Client: The surface my antibody Fv covers is mostly helical, with a patch of strand beside it, on a bacterial ABM domain-containing protein.

The target sequence: MIALVVTINIKPGFKDQFMASMMGDARGSNNDEPGCLRFDVLQDNEDENQIHLYEIYKDDAAVEAHRNAPHYVKWREECKDWFATENVRRLATPVYPPPEKWEKRAPVD

The starting design: VH: QVQLVQSGAEVKKPGASVKVSCKAFGYTFTNHPIHWVRQAPGQGLEWVGWISPRSATTNYAQKFQGRVTMTRDTSISTAYMELSRLRSDDTAVYYCARYHLLNYNLDIWGQGTMVTVSS VL: DIQMTQSPSSVSASVGDRVTIACRASESIDGDLNWYQQRPGKAPQLLIYAAYNLQSGVPSRFSGSGSGTDFTLTINSLQPEDFATYYCQQVTLGPTTFGGGTKLEIK

The two are predicted to dock like this:
């Protein structure tokens, strides 16, 4: 299992458009990718233009599958000019809960 | 020191198979995909495929589908590439390389393994 | 598959020169374009990733630029160790592909 933790700074004035596109990537990842166990979109409490993503994948093959998924490709193209800074991304190995306690989240509208 | 160390040069006849090994040092082997890239004498770089050491999932270039098999042994941090039904145009240096999952690049390369296919 | 076309195929230059190497994708890519250096008889080494980010330990005389289909590698003030072959690689769409290479030779 691989965790991907992302912090995104959205260009001021583009929050609504960004979040609309982000929901497409989030729903596609959660619902249509068998290897995506979690895809959580979190609003930073202090910076309205900052969001955090918490993503859990079965393995590195699932990470590559996400990168090539239609909903991800669409999201990258739609949002390409709305990033204020380079995204901060961290790969991590889940330690708790243990890997055998993870199951894929049910589809969510 | 982070490095990939490959098996030694091989000379094969047409129709034979070759299995090249790639041992990882200085990092957690299962955290990074291993790519295989070859280079014929005087030619450019050609992607062969990759393997996930974590799950053993593979992805092969269409040109090699049906002739290449990539495996790994996580207990010895070693990846393998086997190429079957060799022909003279398979003569090349075969590299393994570590893939950086976030930066989408090949950041550490093995020294290469020369495979010569001749009658 | 995305084809990567490098130009020129070779270039002769002197120590201290500035050299620019071009790489063109057959389709627009998202800037996930890498540059590798290969010295004679050696394995390739990563220089630049995501079009413009220098890999750790790469001298600042190397720089990358470009977006969409057109990318460049620039080497300012060439050093003797820079005479090598340079490859671009796209990693954005489908199977990864390499450019045909640009050989940088001493004049």
């Amino acid at each position: 299992m691989i965790a991907l933790v992302v912090t995104i700074n959205i260009k001021p004035g583009f929050k609504d458009q960004f979040m609309a596109s982000m929901m497409g990537d989030a729903r596609g990842s959660n619902n249509d990718e068998p290897g995506c166990l979690r895809f959580d979109v979190l609003q930073d409490n202090e910076d309205e233009n900052q969001i955090h993503l918490y993503e859990i994948y079965k393995d590195d093959a699932a990470v590559e599958a996400h990168r090539n998924a239609p909903h991800y490709v669409k999201w990258r193209e739609e949002c390409k000019d709305w990033f204020a800074t380079e995204n901060v991304r961290r790969l991590a190995t889940p330690v708790y809960p243990p890997p055998e306690k993870w199951e894929k989240r049910a589809p969510v509208d | 020191q982070v490095q990939l160390v490959q098996s030694g040069a091989e000379v094969k006849k047409p129709g034979a198979s070759v299995k090249v090994s790639c041992k990882a040092f200085g990092y957690t082997f299962t955290n990074h995909p291993i790519h295989w890239v070859r280079q014929a004498p005087g030619q450019g770089l050609e992607w062969v495929g990759w393997i996930s050491p974590r799950s053993a999932t593979t992805n092969y270039a269409q040109k090699f589908q049906g002739r290449v098999t990539m495996t790994r042994d996580t207990s010895i941090s070693t990846a393998y590439m086997e190429l079957s039904r060799l022909r003279s145009d398979d003569t090349a240096v075969y590299y393994c390389a570590r893939y950086h999952l976030l930066n989408y690049n090949l950041d550490i390369w093995g020294q290469g393994t020369m495979v010569t296919v001749s009658s | 598959d995305i084809q990567m076309t490098q130009s020129p195929s070779s270039v002769s230059a002197s120590v201290g020169d500035r050299v620019t190497i071009a790489c063109r994708a057959s389709e627009s890519i998202d800037g996930d374009l890498n540059w590798y250096q290969q010295r004679p008889g050696k394995a390739p080494q990563l220089l630049i990733y995501a079009a413009y980010n220098l890999q750790s330990g790469v001298p600042s005389r190397f720089s990358g630029s470009g977006s969409g289909t057109d990318f460049t590698l620039t080497i300012n003030s060439l050093q003797p160790e820079d005479f090598a072959t340079y490859y671009c690689q796209q990693v954005t769409l489908g199977p990864t592909t390499f450019g045909g290479g640009t050989k940088l030779e001493i004049k």

How do they meet?

Consultant: Every structure and binding effect discussed here is computed, not measured. The heavy chain (HC) covers acidic target residues Asp59, Asp60 and Glu64 and reaches strand residues Arg89 and Leu91. The light chain (LC) faces target Arg67 and Arg76. Numbering runs sequentially along each chain, without an antibody scheme.

Client: The opening round is HC p.Pro33Ile, in CDR-H1. How does it fare?

Consultant: It is predicted to bind more tightly and is carried forward. Isoleucine rests against target Asp60, as proline does. Elsewhere, LC Leu93 gains contact with target Val73 and the LC Gly94 backbone hydrogen-bonds to target Asn68, while HC Arg54 lets go of target Met1 and Ile2. Replacing the rigid proline may let the Fv settle differently.

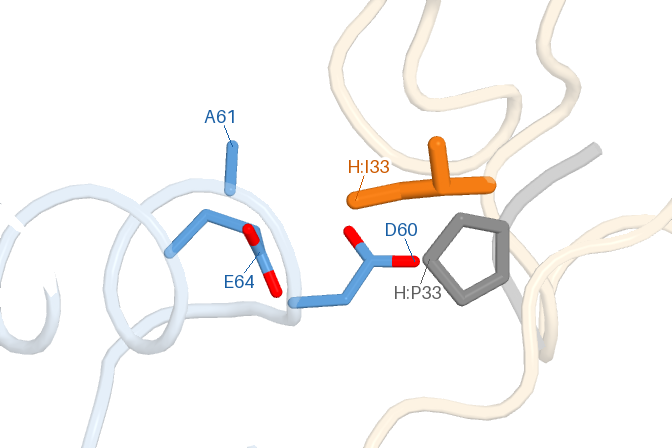
HC p.Pro33Ile, with the old side chain gray, the new one orange, and target Asp60, Ala61 and Glu64 blue. Throughout, dashed lines are the polar contacts of just the one model drawn; the text counts only contacts that most of the models share.

Client: What about HC p.Ser52Leu, in CDR-H2?

Consultant: It scores far below the best design so far. Serine hydrogen-bonds to target Asp60, whereas the leucine variant has no reliable modelled position on the target. Leucine cannot make that bond, and its bulk probably crowds the site.

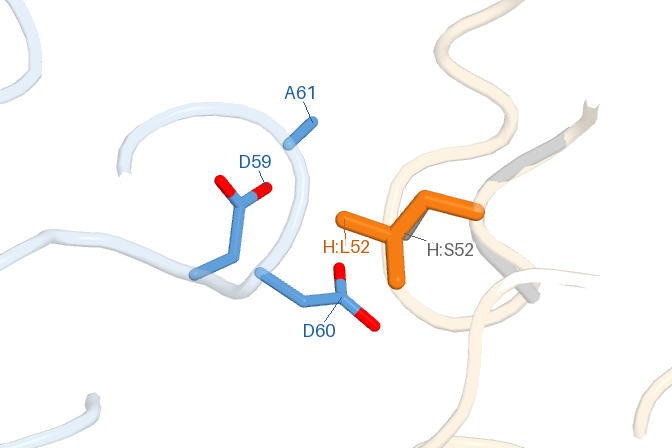
HC p.Ser52Leu laid onto the earlier design's pose, with target Asp59, Asp60 and Ala61.

Client: Suppose HC p.Ser52Asn comes together with HC p.Leu101Ile and p.Tyr104Glu in CDR-H3?

Consultant: The combination is predicted to be very damaging, and no trustworthy complex emerges. Besides the serine's bond, it puts at risk HC Leu101's packing against target Asp60, Val63, Glu64 and Leu91. HC Tyr104, which lies against target Arg67 and hydrogen-bonds to target Arg89, also goes. This round alone cannot divide the blame.

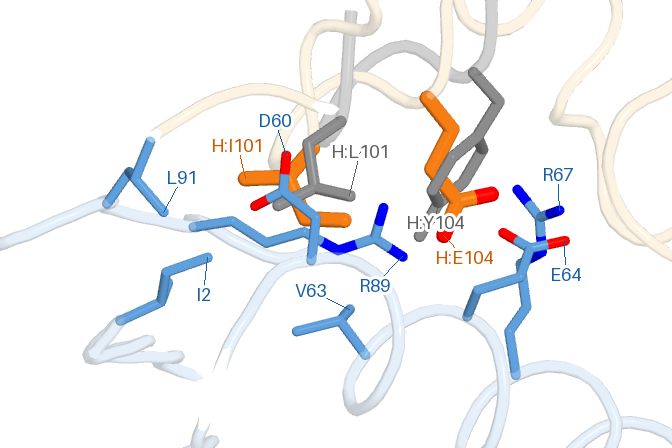
HC p.Leu101Ile and p.Tyr104Glu, with target residues including Asp60, Val63, Glu64, Arg67, Arg89 and Leu91.

Client: How does LC p.Leu93Met, in CDR-L3, compare?

Consultant: It is predicted to be tolerated, with no real gain, so leucine stays. Both side chains touch target Val73, suggesting that either hydrophobic residue serves. HC Leu101 loses contact with target Glu64 at no apparent cost.

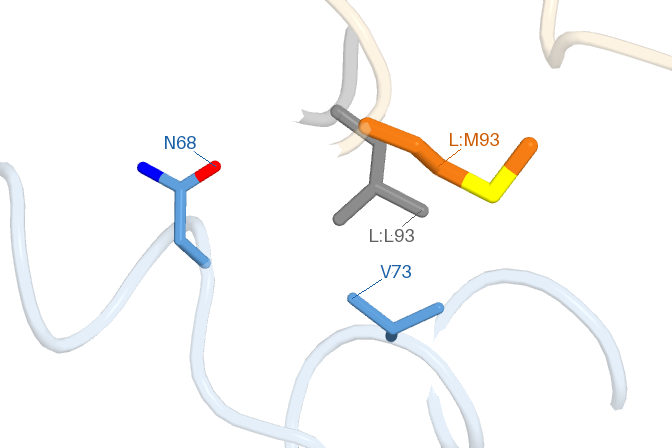
LC p.Leu93Met, with target Asn68 and Val73.

Client: And its neighbor, LC p.Thr92Tyr?

Consultant: That substitution is predicted to be advantageous and joins the best design so far. Threonine only grazes target Arg67 and Arg76, while tyrosine lies against Arg76. An aromatic ring offers a broad face to arginine's long, positively charged side chain, which plausibly outweighs the lost contact between LC Leu93 and target Val73.

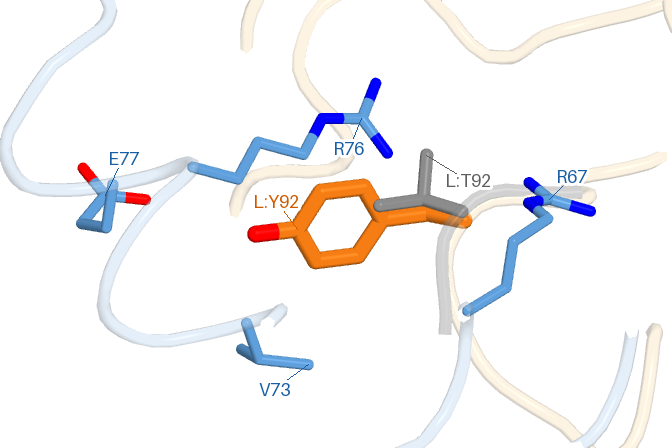
LC p.Thr92Tyr, with target Arg67, Val73, Arg76 and Glu77.

Client: What happens with HC p.Leu102Asn, in CDR-H3?

Consultant: It is predicted to bind more weakly and is dropped. The backbone hydrogen bond to target Arg89 survives, but polar asparagine gives up leucine's packing against target Arg89 and Leu91, the likely cost. At target Arg76, LC Tyr92 gains a hydrogen bond while LC Asp30 and Asp32 lose their salt bridges.

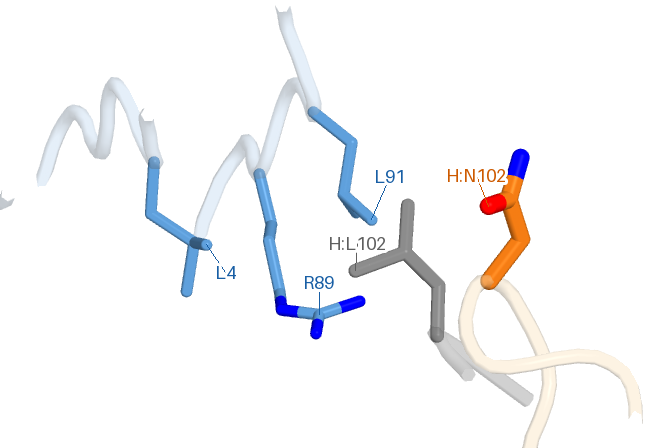
HC p.Leu102Asn, with target Leu4, Arg89 and Leu91.

Client: In the same loop, what does HC p.Tyr104Asn do?

Consultant: It scores about level with the best design so far, which keeps tyrosine. Asparagine merely brushes target Arg67 and lacks the hydrogen bond to target Arg89. Arg67 also changes partners, leaving LC Asp32 and the LC Val91 backbone for the HC Leu101 backbone. Either that new bond compensates, or the ring contributes little.

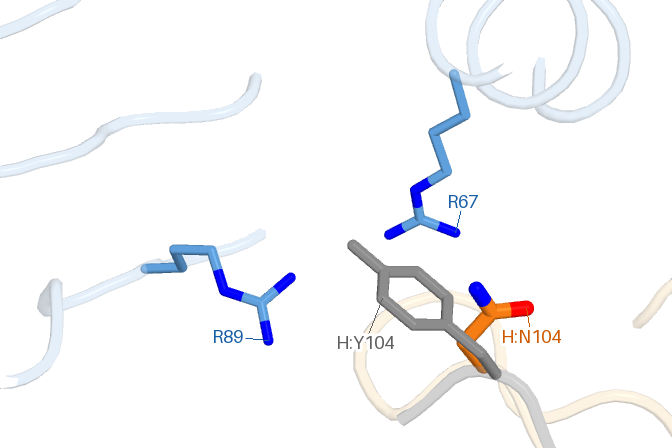
HC p.Tyr104Asn, with target Arg67 and Arg89.

Client: How about HC p.Leu102Trp?

Consultant: This variant is predicted to bind much more weakly. Tryptophan touches target Arg90 and Leu91, but both the packing and the backbone bond to target Arg89 disappear. The light chain's contacts with target Arg76 shift as they do with asparagine here. The large ring probably displaces the loop, so hydrophobicity alone seems insufficient.

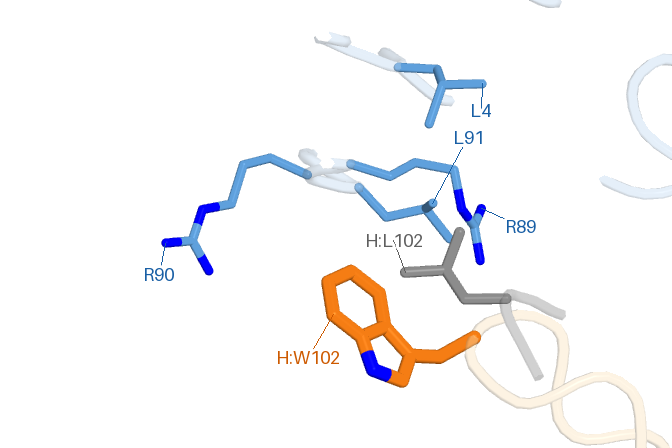
HC p.Leu102Trp, with target Leu4, Arg89, Arg90 and Leu91.

Client: What is the prediction for HC p.Ser52His?

Consultant: It scores far below the best design so far. Serine's hydrogen bond to target Asp60 gives way to a complex too uncertain to interpret. Histidine can donate hydrogen bonds, but its ring may not fit where the small hydroxyl does.

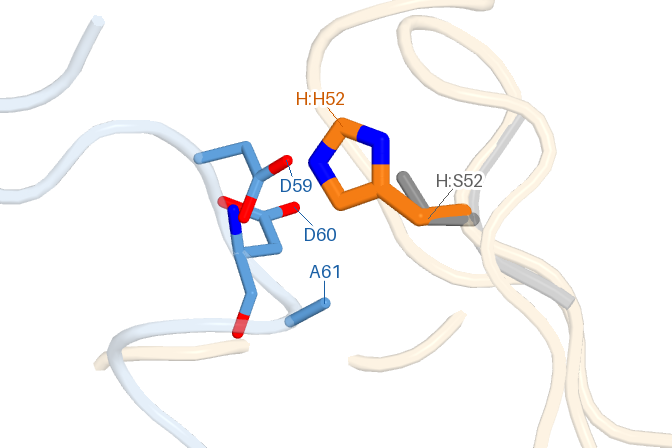
HC p.Ser52His, with target Asp59, Asp60 and Ala61.

Client: And LC p.Asp30Gly, in CDR-L1?

Consultant: Predicted binding is essentially unchanged, and aspartate stays. It forms a salt bridge with target Arg76 but also sits near the like-charged target Glu77. Glycine makes no lasting contact, so it may remove attraction and repulsion together. Arg76 also trades its bridge to LC Asp32 for a hydrogen bond to LC Tyr92. Since these bridges can go harmlessly here, the setbacks at HC position 102 more likely arise at the strand.

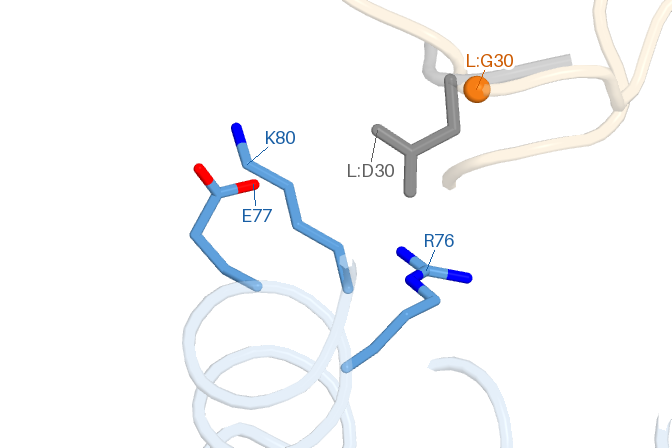
LC p.Asp30Gly, with target Arg76, Glu77 and Lys80.

Client: What does HC p.Ser52Asn do on its own?

Consultant: It is predicted to be severely damaging. With serine's bond to target Asp60 disturbed, the Fv again cannot be placed with confidence. Even a modestly larger polar residue seems to miss the required geometry. This substitution could account for the earlier triple's result, though that does not clear the other two.

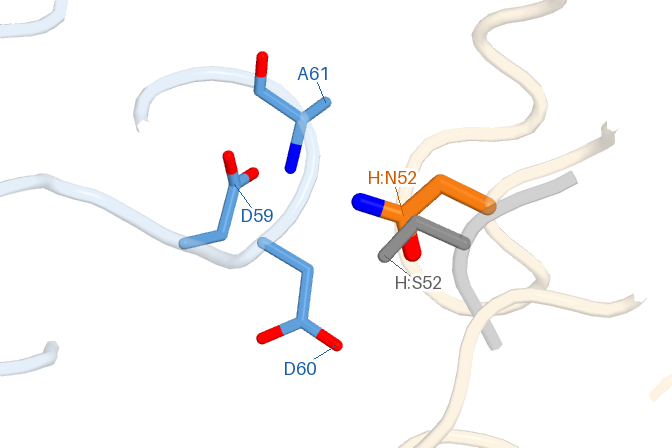
HC p.Ser52Asn, with target Asp59, Asp60 and Ala61.

Client: Where does HC p.Tyr99Asp, in CDR-H3, land?

Consultant: It scores far below the best design so far. Tyrosine lies against target Glu64 and hydrogen-bonds to it and to target Arg67. The variant yields no dependable arrangement, but aspartate presumably loses that reach while bringing negative charge toward Glu64.

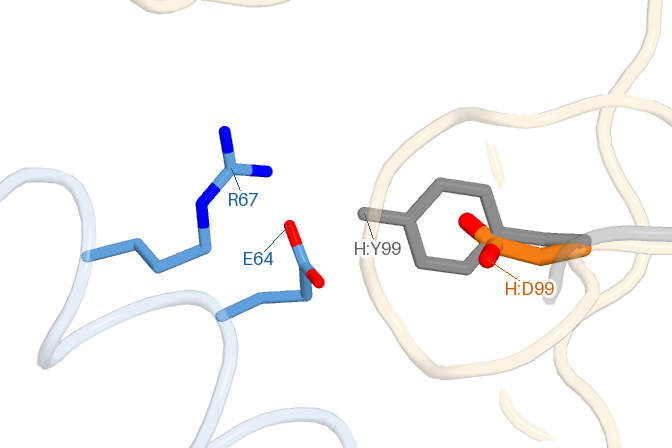
HC p.Tyr99Asp laid onto the earlier design's pose, with target Glu64 and Arg67.

Client: What about HC p.Ser55Asp, in CDR-H2?

Consultant: The design is predicted to bind far more weakly. Serine touches and hydrogen-bonds to target Asp59. The new contacts are unknown because the placement is uncertain, but swapping a donor for a carboxylate beside another carboxylate probably causes repulsion.

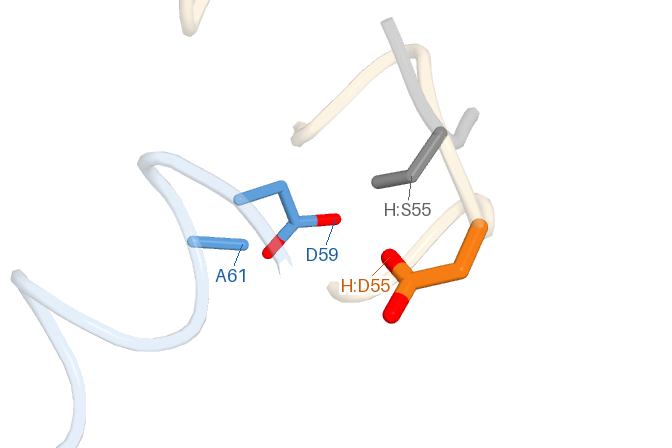
HC p.Ser55Asp, with target Asp59 and Ala61.

Client: How does the round with HC p.Tyr104Arg turn out?

Consultant: It scores above the best design so far and takes its place. Arginine still lies against target Arg67, but lacks tyrosine's bond to target Arg89 and brings positive charge near target Arg67 and Arg76. HC Leu102 also stops packing against Arg89. Arg67 switches from LC Asp32 and Val91 to the HC Leu101 backbone, but asparagine causes that same switch without a gain. The contacts do not explain this improvement.

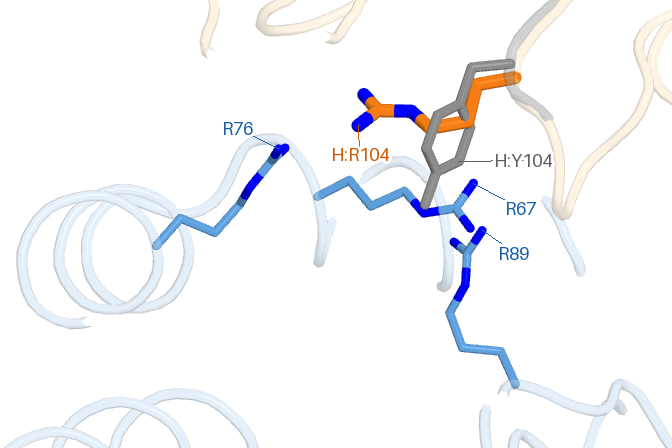
HC p.Tyr104Arg, with target Arg67, Arg76 and Arg89.

Client: What comes of LC p.Gly31Lys, p.Asn53Lys and p.Gly94Ser together, one in each light-chain CDR?

Consultant: The set is predicted to bind more tightly and is kept. LC Lys53 forms a salt bridge with target Glu86, in a loop, where asparagine has no stable partner. LC position 31 makes no persistent contact either way, and LC Ser94 retains glycine's backbone bond to target Asn68. HC Leu102 regains its packing against target Arg89, and LC Asp30 is no longer close to target Glu77. The new bridge is a plausible contributor, but no variant isolates it.

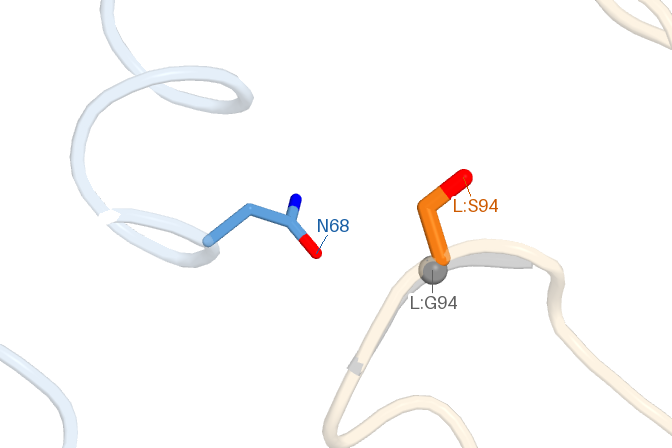
LC p.Gly94Ser, with target Asn68.

Client: Which design is best overall?

Consultant: The one carrying HC p.Pro33Ile and p.Tyr104Arg with LC p.Gly31Lys, p.Asn53Lys, p.Thr92Tyr and p.Gly94Ser. It scores far above the start, and its interface is modelled with confidence.

Its sequence: VH: QVQLVQSGAEVKKPGASVKVSCKAFGYTFTNHIIHWVRQAPGQGLEWVGWISPRSATTNYAQKFQGRVTMTRDTSISTAYMELSRLRSDDTAVYYCARYHLLNRNLDIWGQGTMVTVSS VL: DIQMTQSPSSVSASVGDRVTIACRASESIDKDLNWYQQRPGKAPQLLIYAAYKLQSGVPSRFSGSGSGTDFTLTINSLQPEDFATYYCQQVYLSPTTFGGGTKLEIK

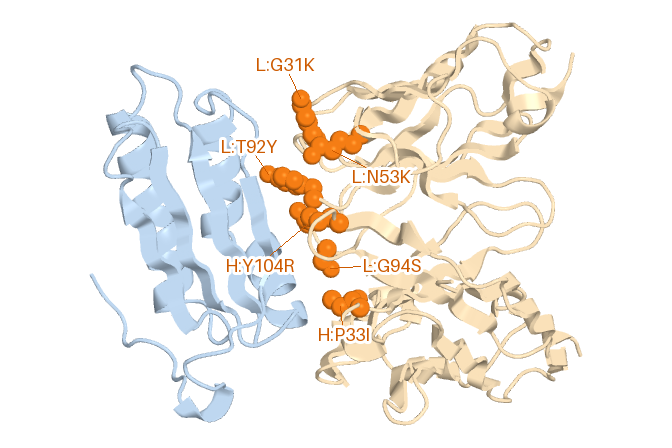
The whole final complex, with the target pale blue, the binder pale orange, and side chains that differ from the start as orange spheres.

Client: So what does this target want from a binder?

Consultant: The predictions favor neutral hydroxyl groups facing its acidic patch: HC Ser52 at target Asp60, HC Ser55 at target Asp59, and HC Tyr99 at target Glu64. They favor medium-sized aliphatic residues for packing, with HC Ile33 on target Asp60 and HC Leu102 on target Arg89 and Leu91. HC Leu101 and Trp50 also pack in the interface, though neither is varied alone.

On the light chain, they favor aromatic Tyr92 against target Arg76, and possibly a positive residue at position 53 for target Glu86. LC positions 30 and 93 each tolerate the replacement tried. HC position 104 accepts asparagine and does better with arginine, for unclear reasons.

They argue against enlarging HC Ser52, putting aspartate at HC positions 55 or 99, and replacing HC Leu102 with a small polar or bulky aromatic side chain.